Engineer: The target is the tail completion protein, or possibly one domain of it: MKSFYKVIDTIRDAVKAEPFNHEVTFGDIADVDLKKQSLYPLCHITVNSATIQDNNVVHNMTIFLMDVVDVSNEQTRDYFLGNDNRQDILNTQLALATRVMRVLQKSDTYRNGFELINAANCEPFTERFDNMLAGWAVTFDIGTTTEMTYC

The starting minibinder is: GDDDASSSSSSSSARRFLRRLLARAENDDDDDDDALLASLEKLRHNNPGLSPVARLFLFQARKFVERRRRRRQ

Analyst: Every structure and every verdict on binding here is computed rather than measured.

Engineer: The binder's R15 forms salt bridges with the target's E123 and E127, and R19, also in helix 1, pairs with E127. Tighter or looser binding after R15W and R19H?

Analyst: Neither, really, by prediction. W15 finds no steady contact, and H19 only grazes the target's R128. Elsewhere, the binder's K63 meets target D33, while its R67 pairs with D33 and rests against K35, which may offset the lost bridges. The starting design remains the parent sequence.

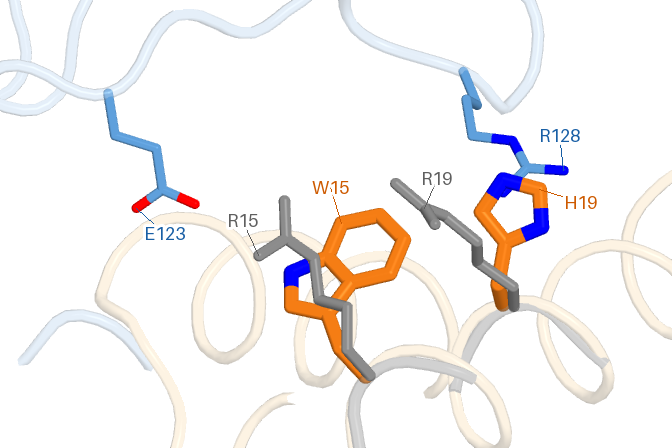
R15W and R19H near target E123 and R128, with the old binder overlaid on the new pose, old side chains gray, new ones orange and target residues blue. Dashes in these pictures mark polar contacts in a single prediction; some don't hold up in repeat predictions, and the text doesn't count them.

Engineer: In helix 3, R55 brushes the target's N48, and K63 hydrogen-bonds to the backbone of target A30. Do R55F and K63I tend to improve or spoil binding?

Analyst: They are predicted to spoil it badly, and no reliable bound arrangement emerges. Isoleucine cannot donate lysine's side-chain hydrogen bond, which may matter, but either mutation could be responsible.

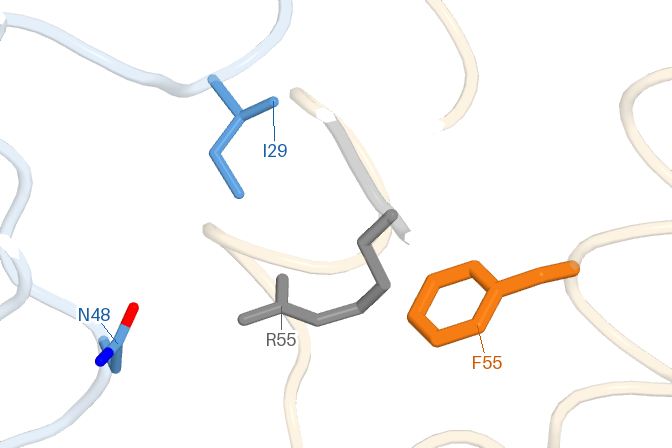
R55F near target I29 and N48, with the variant overlaid on the parent's pose.

Engineer: Also in helix 3, F57 packs against the target's F125, E127 and F129, and F59 against its I29. Does binding get worse or better with F57M and F59A?

Analyst: Better, the prediction says. M57 keeps E127 and F129, and A59 sits against target A30. The binder's L56 gains contact with F129 as L22 loses it. Trading two rigid rings for a flexible chain and a methyl group may let the helix settle more comfortably. This candidate becomes the parent sequence.

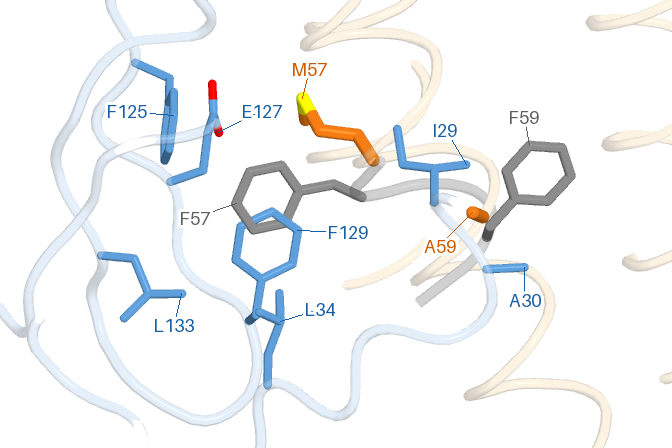
F57M and F59A among target I29, A30, L34, F125, E127 and F129.

Engineer: Besides its salt bridges, R15 now hydrogen-bonds to the backbone of target P124. The binder's loop residue S51 hydrogen-bonds to E123. How do R15T and S51T affect the thermodynamic favourability of binding?

Analyst: It goes down in the prediction. T15 has no steady partner and T51 hardly reaches E123. The binder also loses R19's salt bridge, V53's backbone bond to E123 and L56's contact with F129. Its L22, A25 and E26 move against F129, apparently too little to replace that polar network.

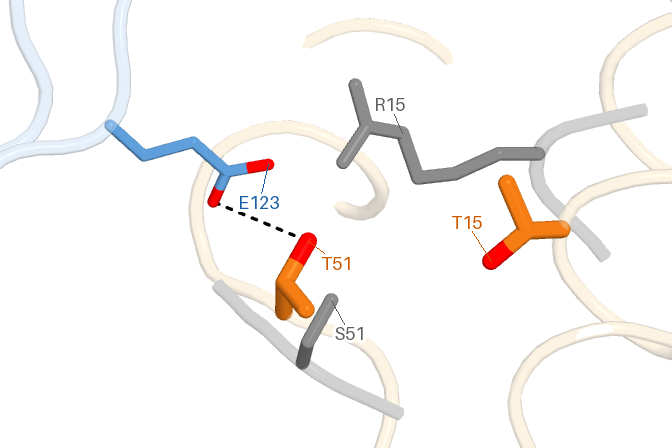
R15T and S51T near target E123, with the old binder overlaid on the new pose.

Engineer: R19 pairs with target E127. V53, in helix 3, packs against target E123 and F125 and bonds to E123 through its backbone. Tighter or looser after R19M and V53T?

Analyst: Predicted to be far looser, with no dependable placement on the target. Methionine removes a charge, and threonine puts a hydroxyl where a methyl group was. The first candidate tolerated losing R19, so I suspect V53T, without being able to isolate it.

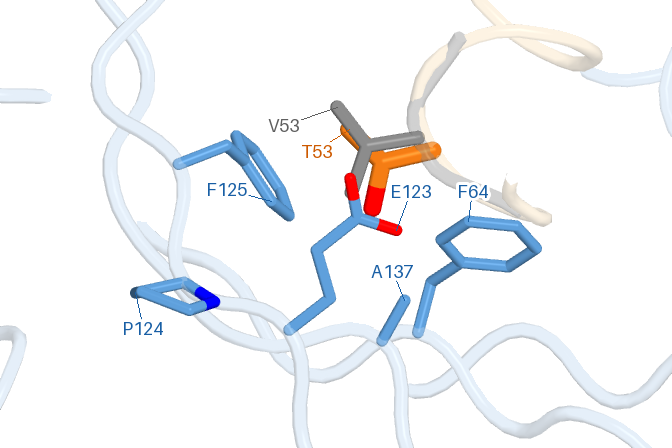
V53T near target F64, E123, P124, F125 and A137, with the variant overlaid on the parent's pose.

Engineer: E26, in helix 1, lightly touches the target's R128 and F129, while S51 bonds to E123. Would E26D and S51H improve or spoil binding?

Analyst: They are expected to spoil it severely, and the complex has no trustworthy geometry. Aspartate shortens an already marginal contact, while histidine may be too bulky for serine's place beside E123.

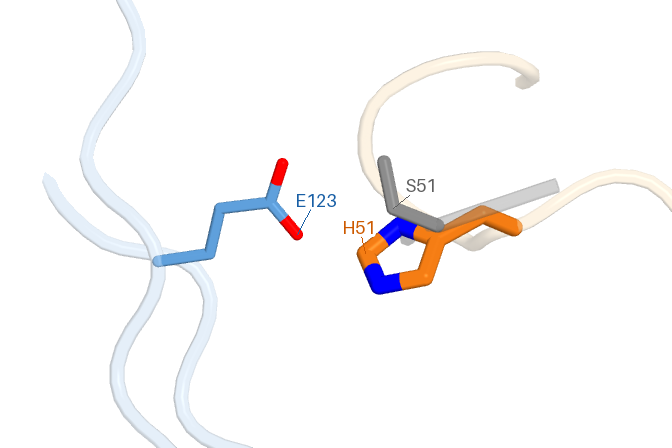
S51H beside target E123.

Engineer: Neither the binder's D31, in a loop, nor its own F64, in helix 3, touches the target steadily. Worse or better with D31A and F64I?

Analyst: Better, as modelled. I64 packs against the target's F129 and D130, and the binder's L22 returns to F129. A31 still makes no steady contact. The added packing is a plausible reason, though D31A could help indirectly. Both mutations join the parent sequence.

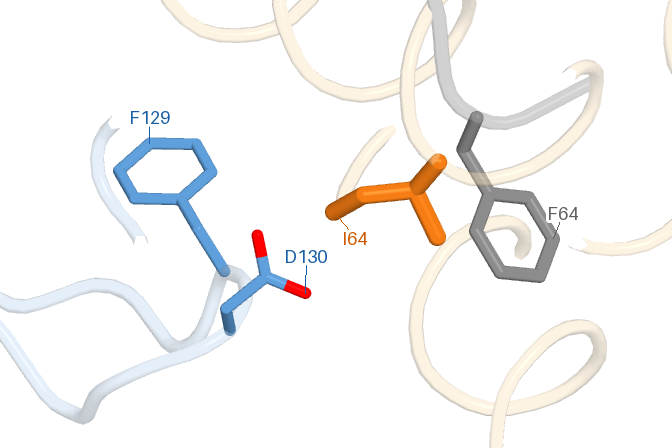
The binder's F64I beside target F129 and D130.

Engineer: In helix 1, L22 rests on target F129, and R24 has no steady contact. What do L22Q and R24E do to the favourability of binding?

Analyst: It is predicted to fall. Q22 hydrogen-bonds to the backbone of target R128 instead of covering F129, and E24 stays out of contact. The binder's Q60 also loses its bond to the backbone of target V32. A polar amide is probably a poor substitute for leucine beside an aromatic ring.

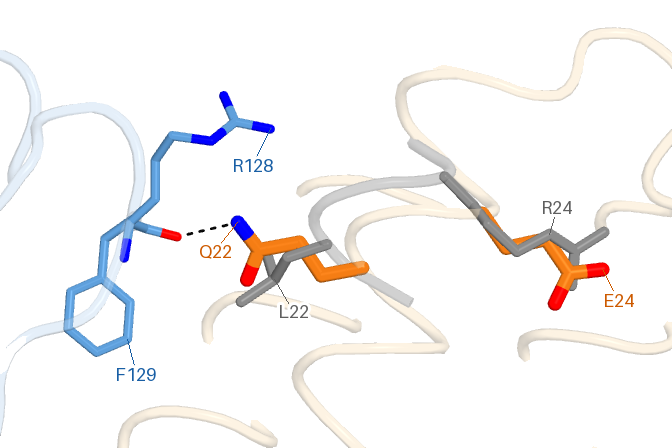
L22Q and R24E with target R128 and F129.

Engineer: R19 pairs with target E127, and K63 now bonds to the backbones of target A30 and V32. Tighter or looser after R19I and K63H?

Analyst: Looser, by prediction. I19 barely reaches E127, while H63 keeps the backbone bonds and adds contact with target D33. The binder's Q60 gains a bond to L34's backbone and its R67 engages D33 and K35, but L56 leaves F129 and A59 leaves A30. The lost packing and salt bridge may together outweigh the gains.

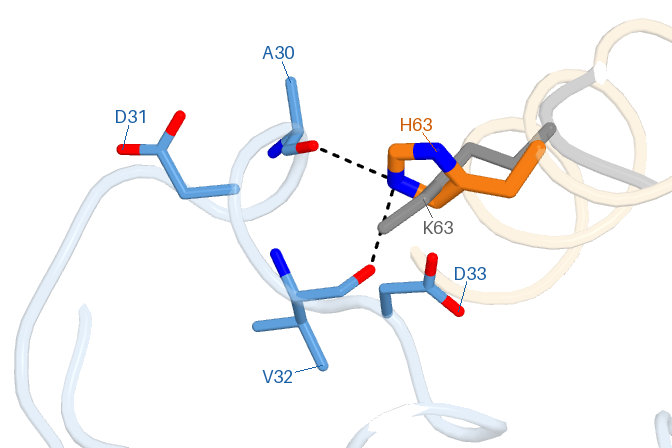
K63H beside target A30, D31, V32 and D33.

Engineer: R55 now hydrogen-bonds to target N48, and A59 sits against target A30. Do R55H and A59D improve or spoil binding?

Analyst: The prediction has them spoiling it badly, with no credible docked position. Histidine lacks arginine's reach, and aspartate brings a charge to a small nonpolar contact near the target's acidic D28. Either could be costly.

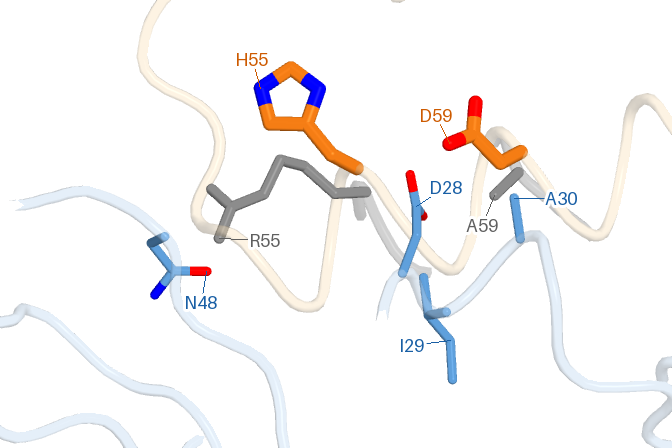
R55H and A59D near target D28, I29, A30 and N48, with the variant overlaid on the parent's pose.

Engineer: R15 holds the target's E123, E127 and P124 backbone, and L22 lies against F129. Is binding worse or better with R15H and L22F?

Analyst: Much worse, as computed. H15 only skims E127. F22 still packs on F129, but the binder's Q60 loses its bond to V32. Losing R15's network probably contributes, although the first candidate managed without it, so the larger ring at 22 may also disturb the fit.

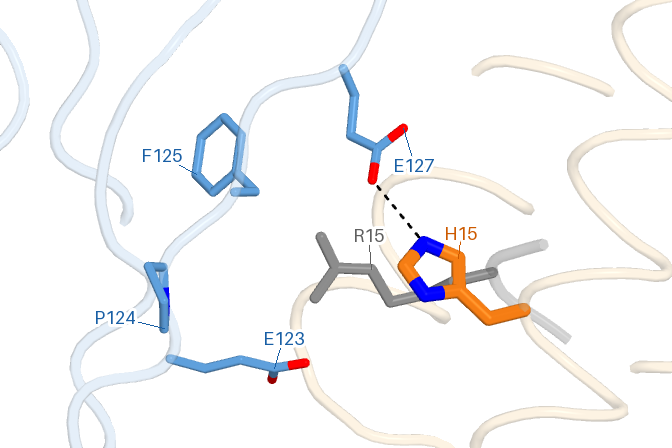
R15H near target E123, P124, F125 and E127.

Engineer: V53 nestles against target E123 and F125, and R55 bonds to N48. How does favourability respond to V53D and R55Y?

Analyst: It drops steeply in the prediction, and the binder finds no convincing position. Aspartate would put a negative charge beside both E123 and a hydrophobic ring. Tyrosine is also another aromatic replacement for R55, so the blame cannot be divided.

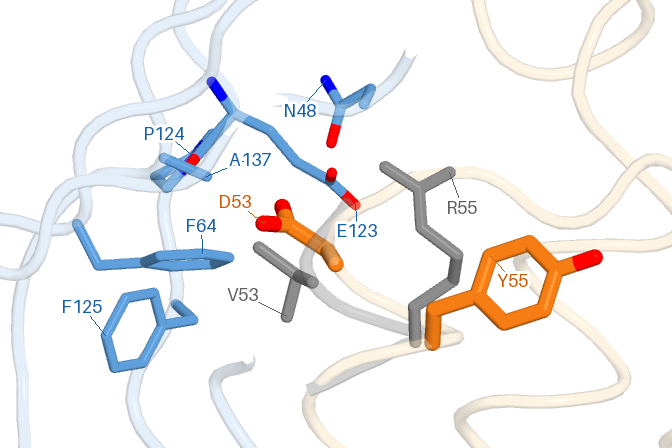
V53D and R55Y near target N48, F64, E123, F125 and A137, with the variant overlaid on the parent's pose.

Engineer: Early in helix 3, P52 packs on the target's T62 and F64, and L56 on its I29, F64, F125 and F129. Tighter or looser after P52Y and L56M?

Analyst: Far looser is the prediction, with the placement unresolved. Tyrosine may not fit where compact proline sits against the target's strands, and methionine may fill leucine's hydrophobic site less well.

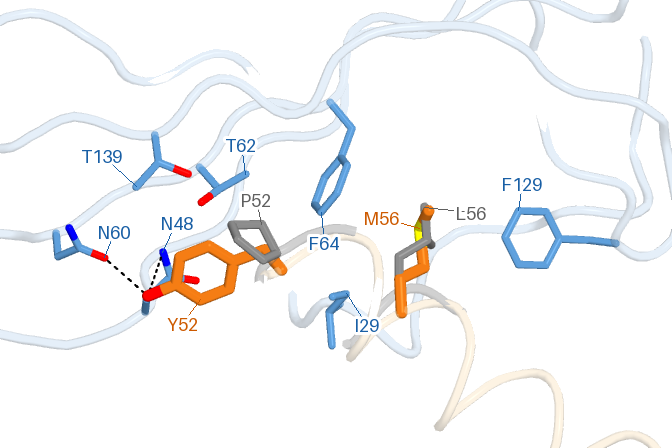
P52Y and L56M among target I29, N48, T62, F64 and F129.

Engineer: L22 covers target F129. Q60, in helix 3, bonds to the backbones of target I29 and V32 and packs on L34 and F129. Do L22N and Q60M improve or spoil binding?

Analyst: They tend to spoil it, as modelled. N22 merely brushes target R128. M60 packs on A30, L34 and F129, and the binder's R19 adds packing on E127. Methionine cannot make glutamine's bonds to the backbone, so their loss and the lost leucine contact are both likely costs.

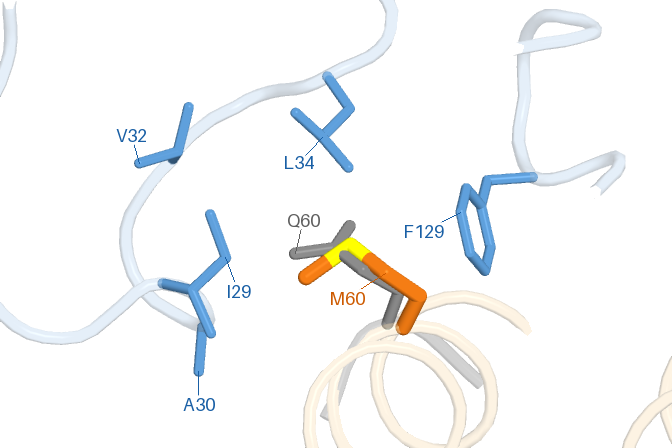
Q60M among target I29, A30, V32, L34 and F129.

Engineer: L56 sits among the target's I29, F64, F125 and F129, with Q60 bonding to the backbone nearby. Worse or better with L56F and Q60L?

Analyst: Worse, by prediction. F56 keeps leucine's partners and also reaches target L34 and M66, while R19 adds packing on E127. L60 retains L34 and F129 but gives up the hydrogen bonds. The binder's P52 slips off target F64, and A59 off A30. Extra hydrophobic contact seems not to repay those losses.

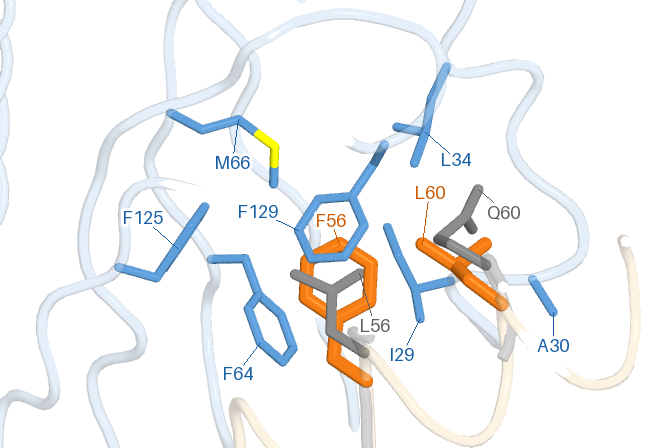
L56F and Q60L among target I29, A30, L34, F64, M66, F125 and F129.

Engineer: E26 packs against target R128, and I64 against target F129 and D130. How is favourability affected by E26R and I64L?

Analyst: It is predicted to be about unchanged. R26 packs on R128 and bonds to its backbone, though this brings like charges together. L64 has no steady contact. The effects may cancel, or I64's packing may matter less than it appeared to. The parent sequence stays.

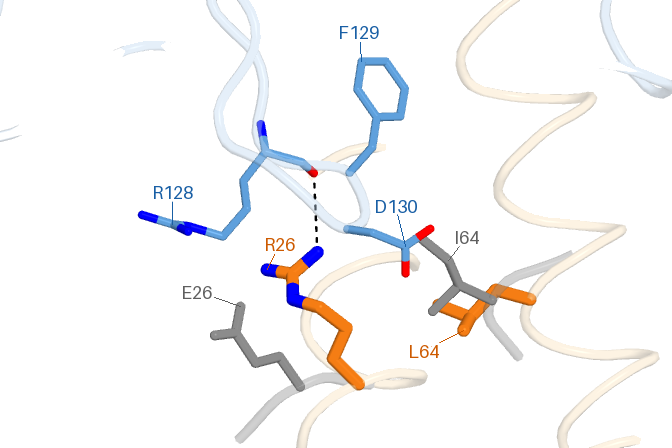
E26R and I64L near target R128, F129 and D130.

Engineer: R19 pairs with target E127. R67, in helix 3, pairs with target D130 while lying near the positively charged K35. Tighter or looser after R19K and R67K?

Analyst: Much looser, as predicted. K19 has no steady contact, and K67 loses the salt bridge but remains near K35. Lysine keeps the charge, yet may lack the reach and broad bonding group that let arginine engage these acids.

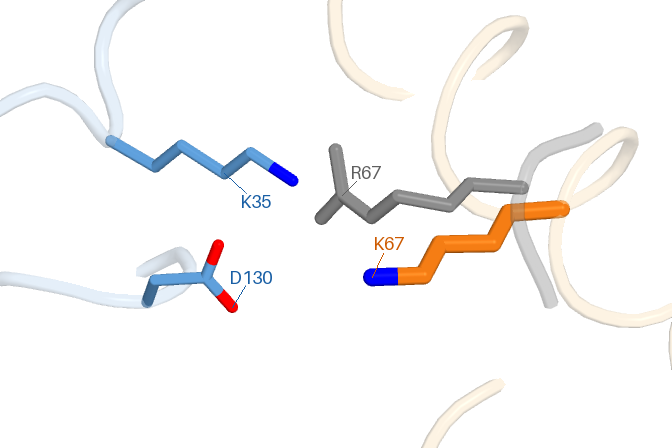
R67K near target K35 and D130.

Engineer: Which design comes out best overall?

Analyst: The one carrying D31A, F57M, F59A and F64I, which has a confidently modelled interface and is predicted to bind far better than the start: GDDDASSSSSSSSARRFLRRLLARAENDDDADDDALLASLEKLRHNNPGLSPVARLMLAQARKIVERRRRRRQ

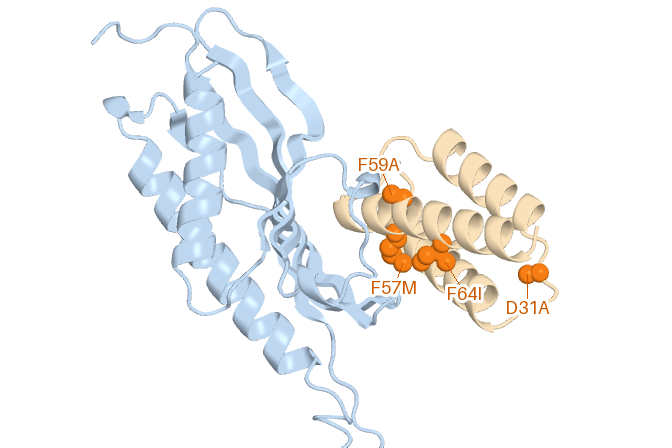
The whole final complex, target pale blue and binder pale orange, with side chains that differ from the start as orange spheres.

Engineer: What does this target want from a binder?

Analyst: The predictions favor a closely fitted hydrophobic centre, though mutations came in pairs, so individual preferences are inferences. Helix 3 supplies compact P52 and V53, then L56 among the target's I29, F64, F125 and F129. Methionine at 57 with alanine at 59 is preferred to two phenylalanines. L22 and I64 add packing around F129, although I64 appears replaceable.

Around that centre, they favor polar side chains with the right reach: Q60 and K63 for the target's backbone from I29 to V32, S51 for E123, and R55 for N48. Arginines at 15, 19 and 67 suit the acidic E123, E127 and D130, although one candidate replaces R15 and R19 together without a predicted penalty.

They argue against polar residues at 22 and 53, aspartate at 59, rings at 51, 52 and 55, purely hydrophobic residues at 60, and treating lysine as equivalent to arginine.